# A minibinder against a POTRA domain-containing protein

Let's begin with the starting design, a 92-residue minibinder, and how it sat on its target, a POTRA domain-containing protein.

Target: MFLYPIFAFSENIKIVSNVPVKVDDLLRKVGPFYLGVAPLREIQITRKLFRLEITYYEEPVINIQFKDGIFALTKTGFLIEKGNLNLPLTFANFSSSSYNKLMGSLIIYCKDNNLLNIIKSLEIFGGDVAFVDKNGILVIIGKGDYELKMNEYIKALEILSKRVKHIKSIDLRFNLQAVIAWRENG

Starting binder: MKEVESLEEVLEAIDEAEKKDDELKFIVDYADLKGEELKKLVEALRKVGMHVIIVNPEDNPFIIVSPLEKDPKKLKKAYKKLKKEVKKIIKK

Every structure and effect you'll hear about came from computational prediction, and none was measured.

The binder laid its second strand alongside a target strand, with Val52, Ile54 and Asn56 hydrogen-bonding, backbone to backbone, to target Leu176, Ala178 and Ile180. Next to that seam, binder His51, Ile53, Ile64 and Leu68 leaned against a target helix running through Glu152, Lys155, Ala156 and Ile159. Binder Glu23 formed a salt bridge with target Lys155, and binder Arg46 reached the backbone of target Asn175.

## 1. V52L

For the binder carrying V52L, the predicted association with the target was favored over the running best, at this point the starting design. Leucine kept valine's backbone hydrogen bonds to target Leu176 and Ala178, while binder Arg46 gained one to target Gln177. The larger side chain may have helped indirectly, by adjusting its neighbors. We carry V52L forward.

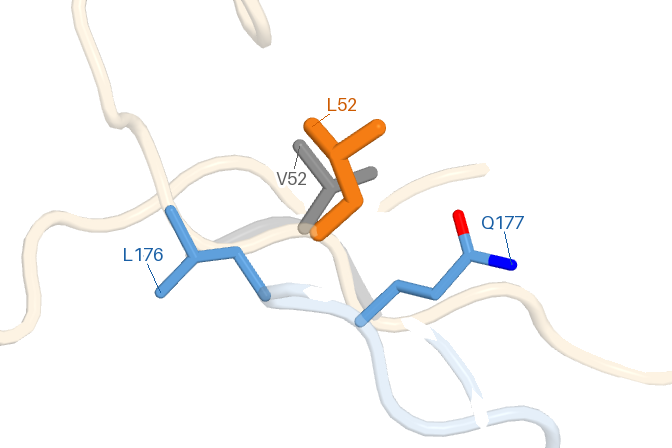
V52L near target Leu176 and Gln177, with the old side chain gray, the new one orange and target residues blue. The close-ups each come from a single predicted structure, whose polar contacts are dashed; the text counts only contacts that most of the models share.

## 2. N56P

What N56P did, basically, was sharply reduce predicted binding. In the loop after the binder's second strand, Asn56 had made a backbone hydrogen bond with target Ile180 and rested against Trp182. With proline, the complex could not be modelled reliably. Proline has no backbone NH to donate and restricts the chain's shape, which this version of the binder apparently could not absorb.

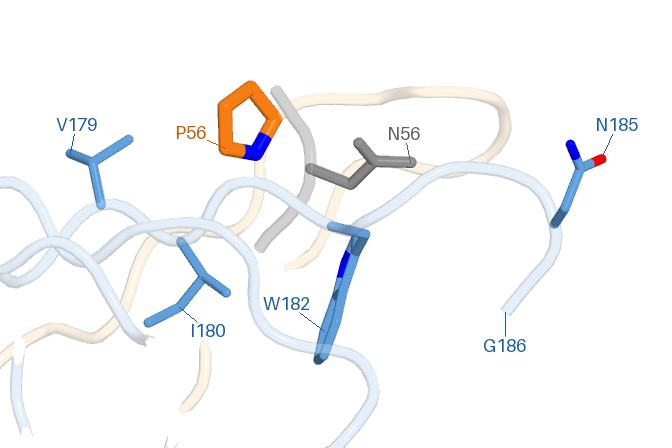
N56P with target Val179, Ile180 and Trp182.

## 3. F62V

For the F62V variant, computed affinity fell relative to the running best. Phe62, on the binder's third strand, had only grazed target Trp182, and valine made no lasting contact with the target. Binder Leu52 picked up a contact with target Gln177, but the design still lost ground. Perhaps the big ring mattered for supporting the binder's own fold.

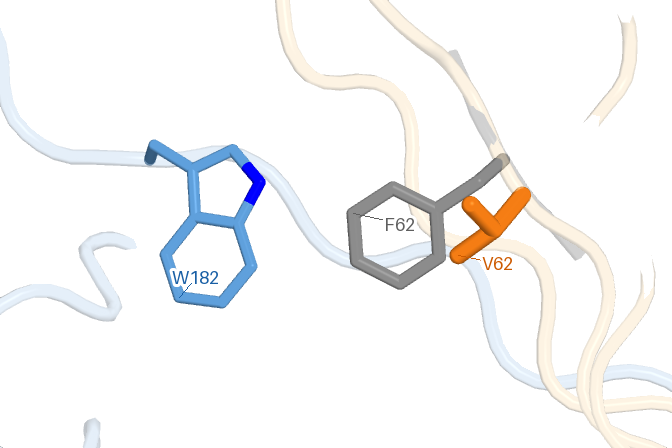
F62V with target Trp182.

## 4. E23M/R46S/L52P

With E23M/R46S/L52P, the modelled association was disfavored relative to the running best. Met23 gave up the salt bridge to target Lys155. Ser46, in the binder's second helix, still hydrogen-bonded to target Gln177 but no longer to Asn175. Pro52 kept the backbone bond to target Ala178 and lost the one to Leu176, as you'd expect of a residue without an NH. Any of these losses could have contributed, and we can't separate them.

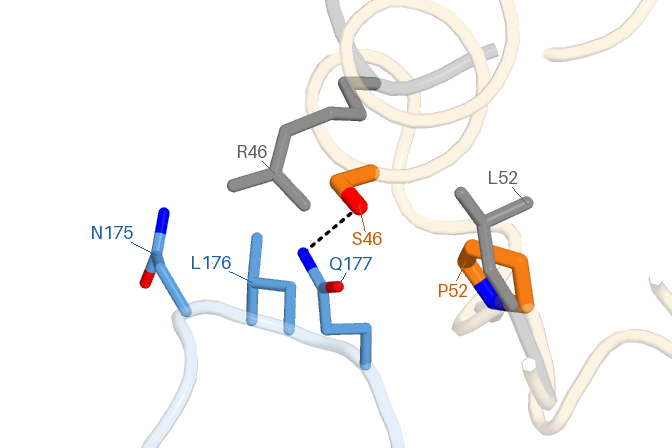
L52P and R46S with target Asn175, Leu176 and Gln177.

## 5. I53G/D59Y/P67Y

I53G/D59Y/P67Y cut predicted binding severely, leaving no trustworthy placement on the target. Binder Ile53 had nestled among target Ala156, Ile159 and Ile180, and glycine offers nothing to fill that greasy space. In the binder's loops, Asp59 had made no regular target contact, while Pro67's backbone had hydrogen-bonded to target Lys155. I'd suspect the glycine, but either bulky tyrosine might share the responsibility.

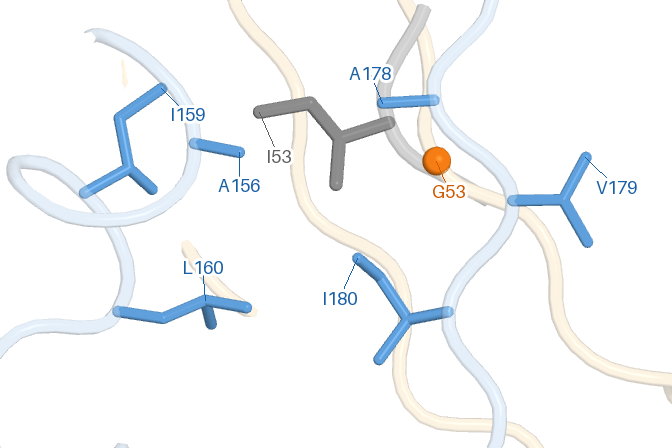
I53G with target Ala156, Ile159 and Ile180.

## 6. M1F/I53K/I54L

For the M1F/I53K/I54L variant, expected affinity dropped far below the running best, and the binding arrangement was uncertain. Binder Met1 had merely brushed target Ile159, whereas Ile54 had lain against target Gln177 and Val179 and helped pair the strands. Lysine at 53 would bring a charge into a hydrophobic patch, where shedding water is costly. That's a plausible explanation, though this trial didn't isolate it.

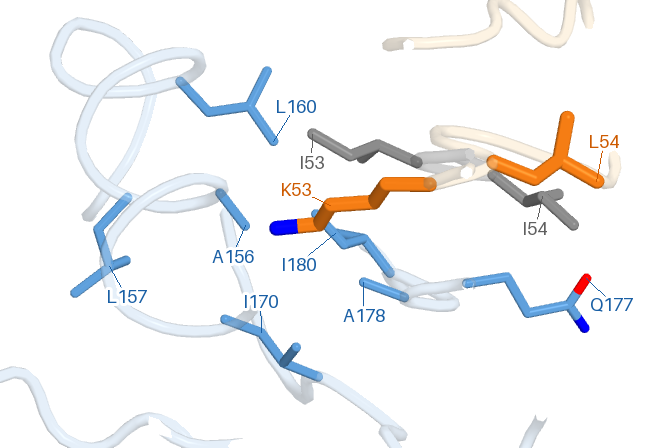
I54L and I53K, overlaid on the earlier design's pose, with target Ala156, Leu160, Gln177 and Ile180.

## 7. H51L/L52V/N56P

For the binder carrying H51L/L52V/N56P, the predicted association was favored over the running best. Leu51 kept histidine's contacts with target Glu152, Leu176 and Gln177 and added Lys155. Leucine may suit this spot because even charged residues have nonpolar stems to lean on. Val52 restored the original residue, with the same backbone bonds. Pro56 rested against target Ile180 but lacked asparagine's backbone bond and Trp182 contact. Elsewhere, binder Arg46 traded its hydrogen bond to target Gln177 for close contact with that residue and Leu176, and binder Ser66 lost its bond to target Lys155.

Notice that the proline that was so costly alone was tolerated here, so its effect evidently depended on its neighbors. All three mutations go forward.

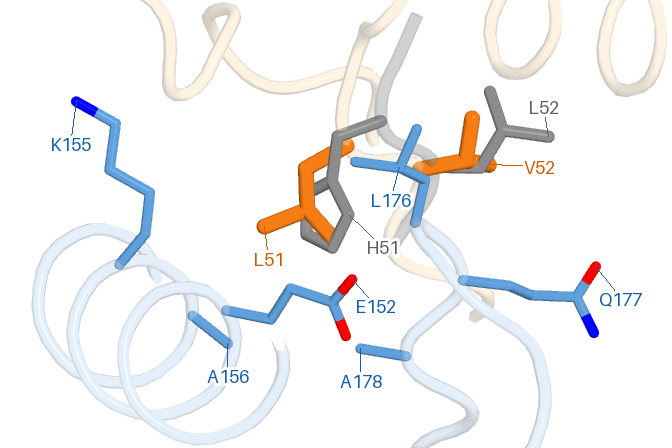
H51L and L52V with target Glu152, Lys155, Leu176 and Gln177.

## 8. P61G

What P61G did was boost predicted binding. Neither proline nor glycine at this binder loop position stayed in touch with the target, so the contacts don't explain the gain. A more flexible loop might have let the neighboring strands settle better. Gly61 joined the running best.

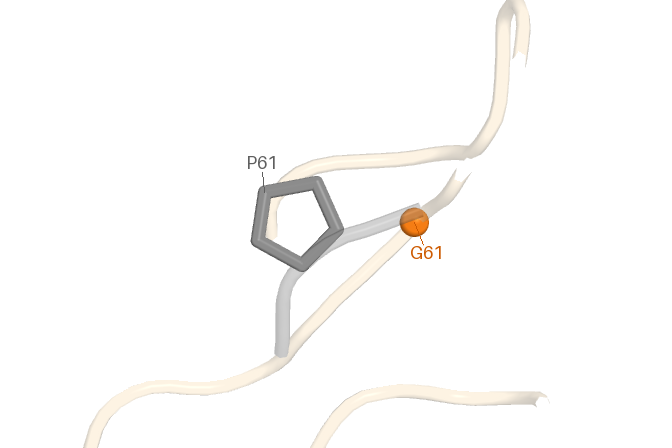
P61G, with no target residue near enough to be drawn.

## 9. L51H

For the L51H variant, computed affinity fell steeply. Binder Leu51 had bridged the target's helix and strand, touching Glu152, Lys155, Leu176 and Gln177, and with histidine back there was no dependable model of the complex. This single reversal supports a real role for leucine in this background. Histidine had been workable in the starting design, so the binder may have come to rely on leucine once Pro56 removed a backbone bond.

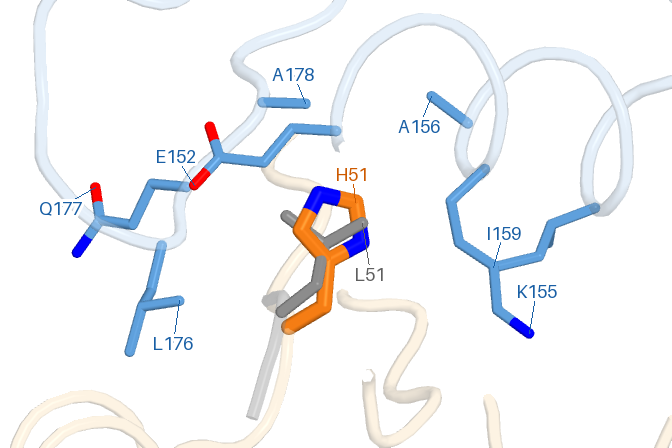
L51H with target Glu152, Lys155, Leu176 and Gln177.

## 10. L38V

With L38V, the modelled association was on par with the running best. This position in the binder's second helix had no persistent target contact with either side chain, and the helix apparently tolerated the smaller one. Leu38 stayed.

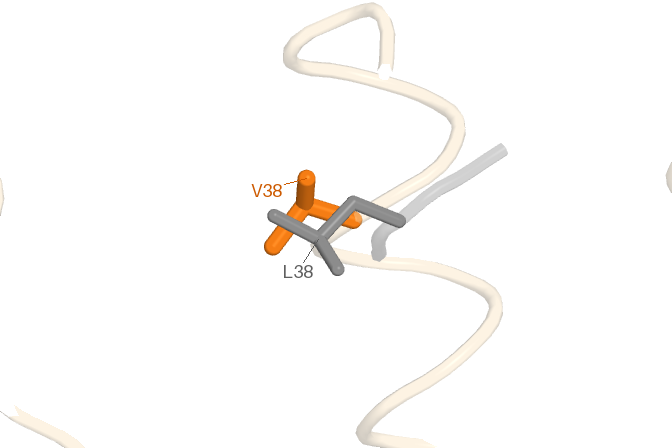
L38V, with no target residue close enough to show.

## 11. I53N

What I53N did, on its own, was drastically reduce predicted binding. Isoleucine had fitted against target Ala156, Ile159 and Ile180, and with asparagine no convincing complex emerged. Asparagine is similar in size, but its amide wants hydrogen-bond partners that those side chains can't supply. Together with the glycine and lysine variants, this suggests that binder position 53 needs hydrophobic bulk.

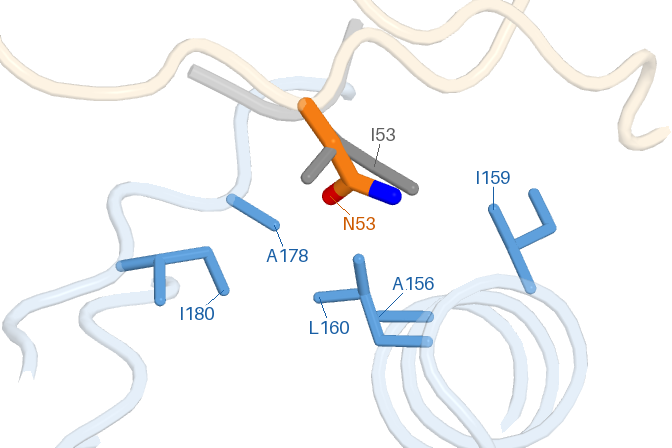
I53N, superimposed on the earlier design's pose, with target Ala156, Ile159 and Ile180.

## 12. M50L

For the M50L variant, expected affinity stayed about level. Methionine and leucine both just skimmed target Leu176 from the loop before the binder's second strand. Interestingly, the salt bridge from binder Glu23 to target Lys155 disappeared without evident cost, hinting that it was dispensable here. Met50 was retained.

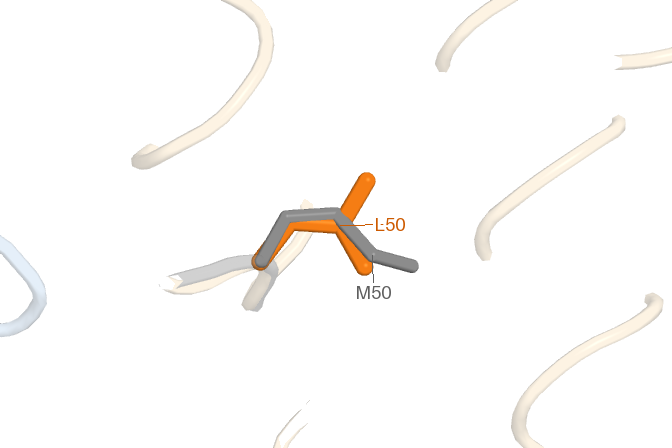
M50L, with no target residue within drawing range.

## 13. L51I/I54L/K70E

For the binder carrying L51I/I54L/K70E, the predicted association was strongly disfavored relative to the running best. Ile51 still touched target Glu152 and Lys155 but lost Leu176 and Gln177. Leu54 preserved isoleucine's contacts, and loop position 70 stayed clear of the target with either charge. Meanwhile, binder Leu68 slipped off target Glu152 and Lys155 toward Asn151. Isoleucine branches closer to the backbone than leucine and may have fitted poorly at 51, but with three mutations that remains an inference.

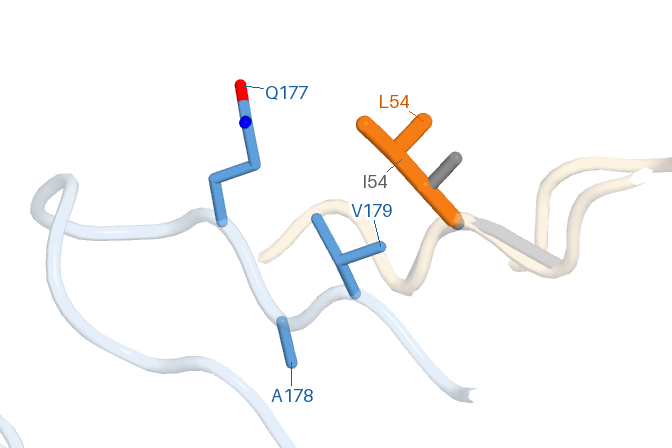
I54L with target Gln177, Ala178 and Val179.

## 14. L68K

What L68K did, basically, was weaken predicted binding by a wide margin. From the loop after the binder's third strand, Leu68 had covered target Glu152, Lys155 and Leu176. Lysine made only glancing contact with Asn151 and Lys155, and the binder residues touching target Ile159 shifted from Ile64 to Ile63 and Val65. You might have expected a salt bridge with Glu152, but none appeared. Lost nonpolar contact, perhaps compounded by repulsion from Lys155, could account for the drop.

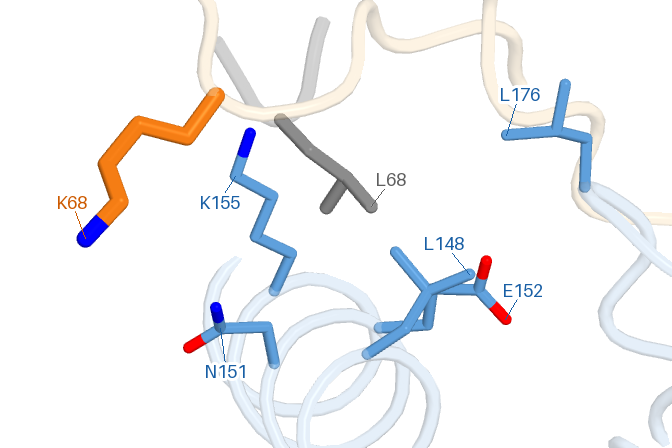
L68K with target Asn151, Glu152, Lys155 and Leu176.

## 15. L68Q

For the L68Q variant, computed affinity fell, though less than with lysine. Glutamine gave up leucine's snug fit and only brushed target Leu148, Asn151 and Lys155, while binder Pro67 gained a backbone hydrogen bond to Lys155. Since a neutral polar residue also lost ground, charge alone probably wasn't the issue at 68.

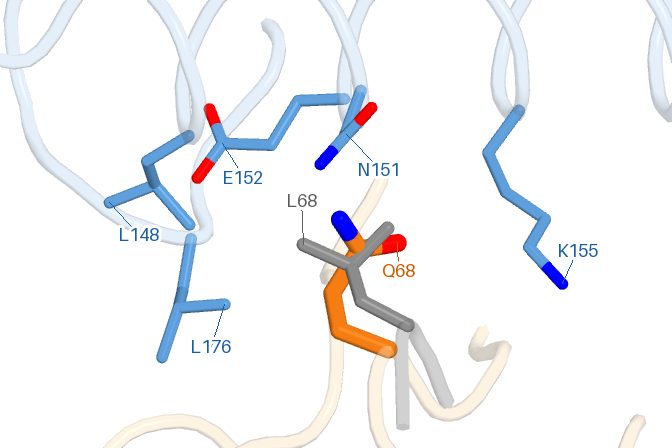
L68Q with target Leu148, Asn151, Glu152 and Lys155.

## What this target wants

The overall best design came from trial 8 and differed from the start by H51L/N56P/P61G. It was predicted to bind far better, with a confidently modelled interface.

Final binder: MKEVESLEEVLEAIDEAEKKDDELKFIVDYADLKGEELKKLVEALRKVGMLVIIVPPEDNGFIIVSPLEKDPKKLKKAYKKLKKEVKKIIKK

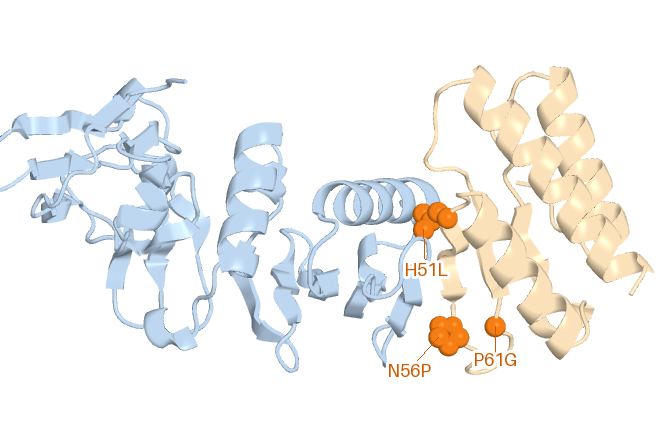
The final complex, with the target pale blue, the binder pale orange and the side chains changed from the start as orange spheres.

So what did the predictions favor? They favored a binder strand whose positions 52 and 54 paired through the backbone with target Leu176, Ala178 and Ile180. Around it they favored shaped hydrophobic side chains: leucine at 51 between the target's helix and strand, isoleucine at 53 against Ala156, Ile159 and Ile180, and leucine at 68 over Glu152, Lys155 and Leu176. Binder Arg46, Val55 and Ile64 rounded out the interface. At the margins, phenylalanine was preferred to valine at 62, and glycine to proline at 61.

The predictions argued against polar or charged residues at 53 and 68, and against histidine at 51 in the later design. Variants with glycine at 53, isoleucine at 51 or proline at 52 also fared poorly, though always alongside other mutations. Proline at 56 held up only in designs with Leu51 and Val52, so judge a mutation together with its neighbors.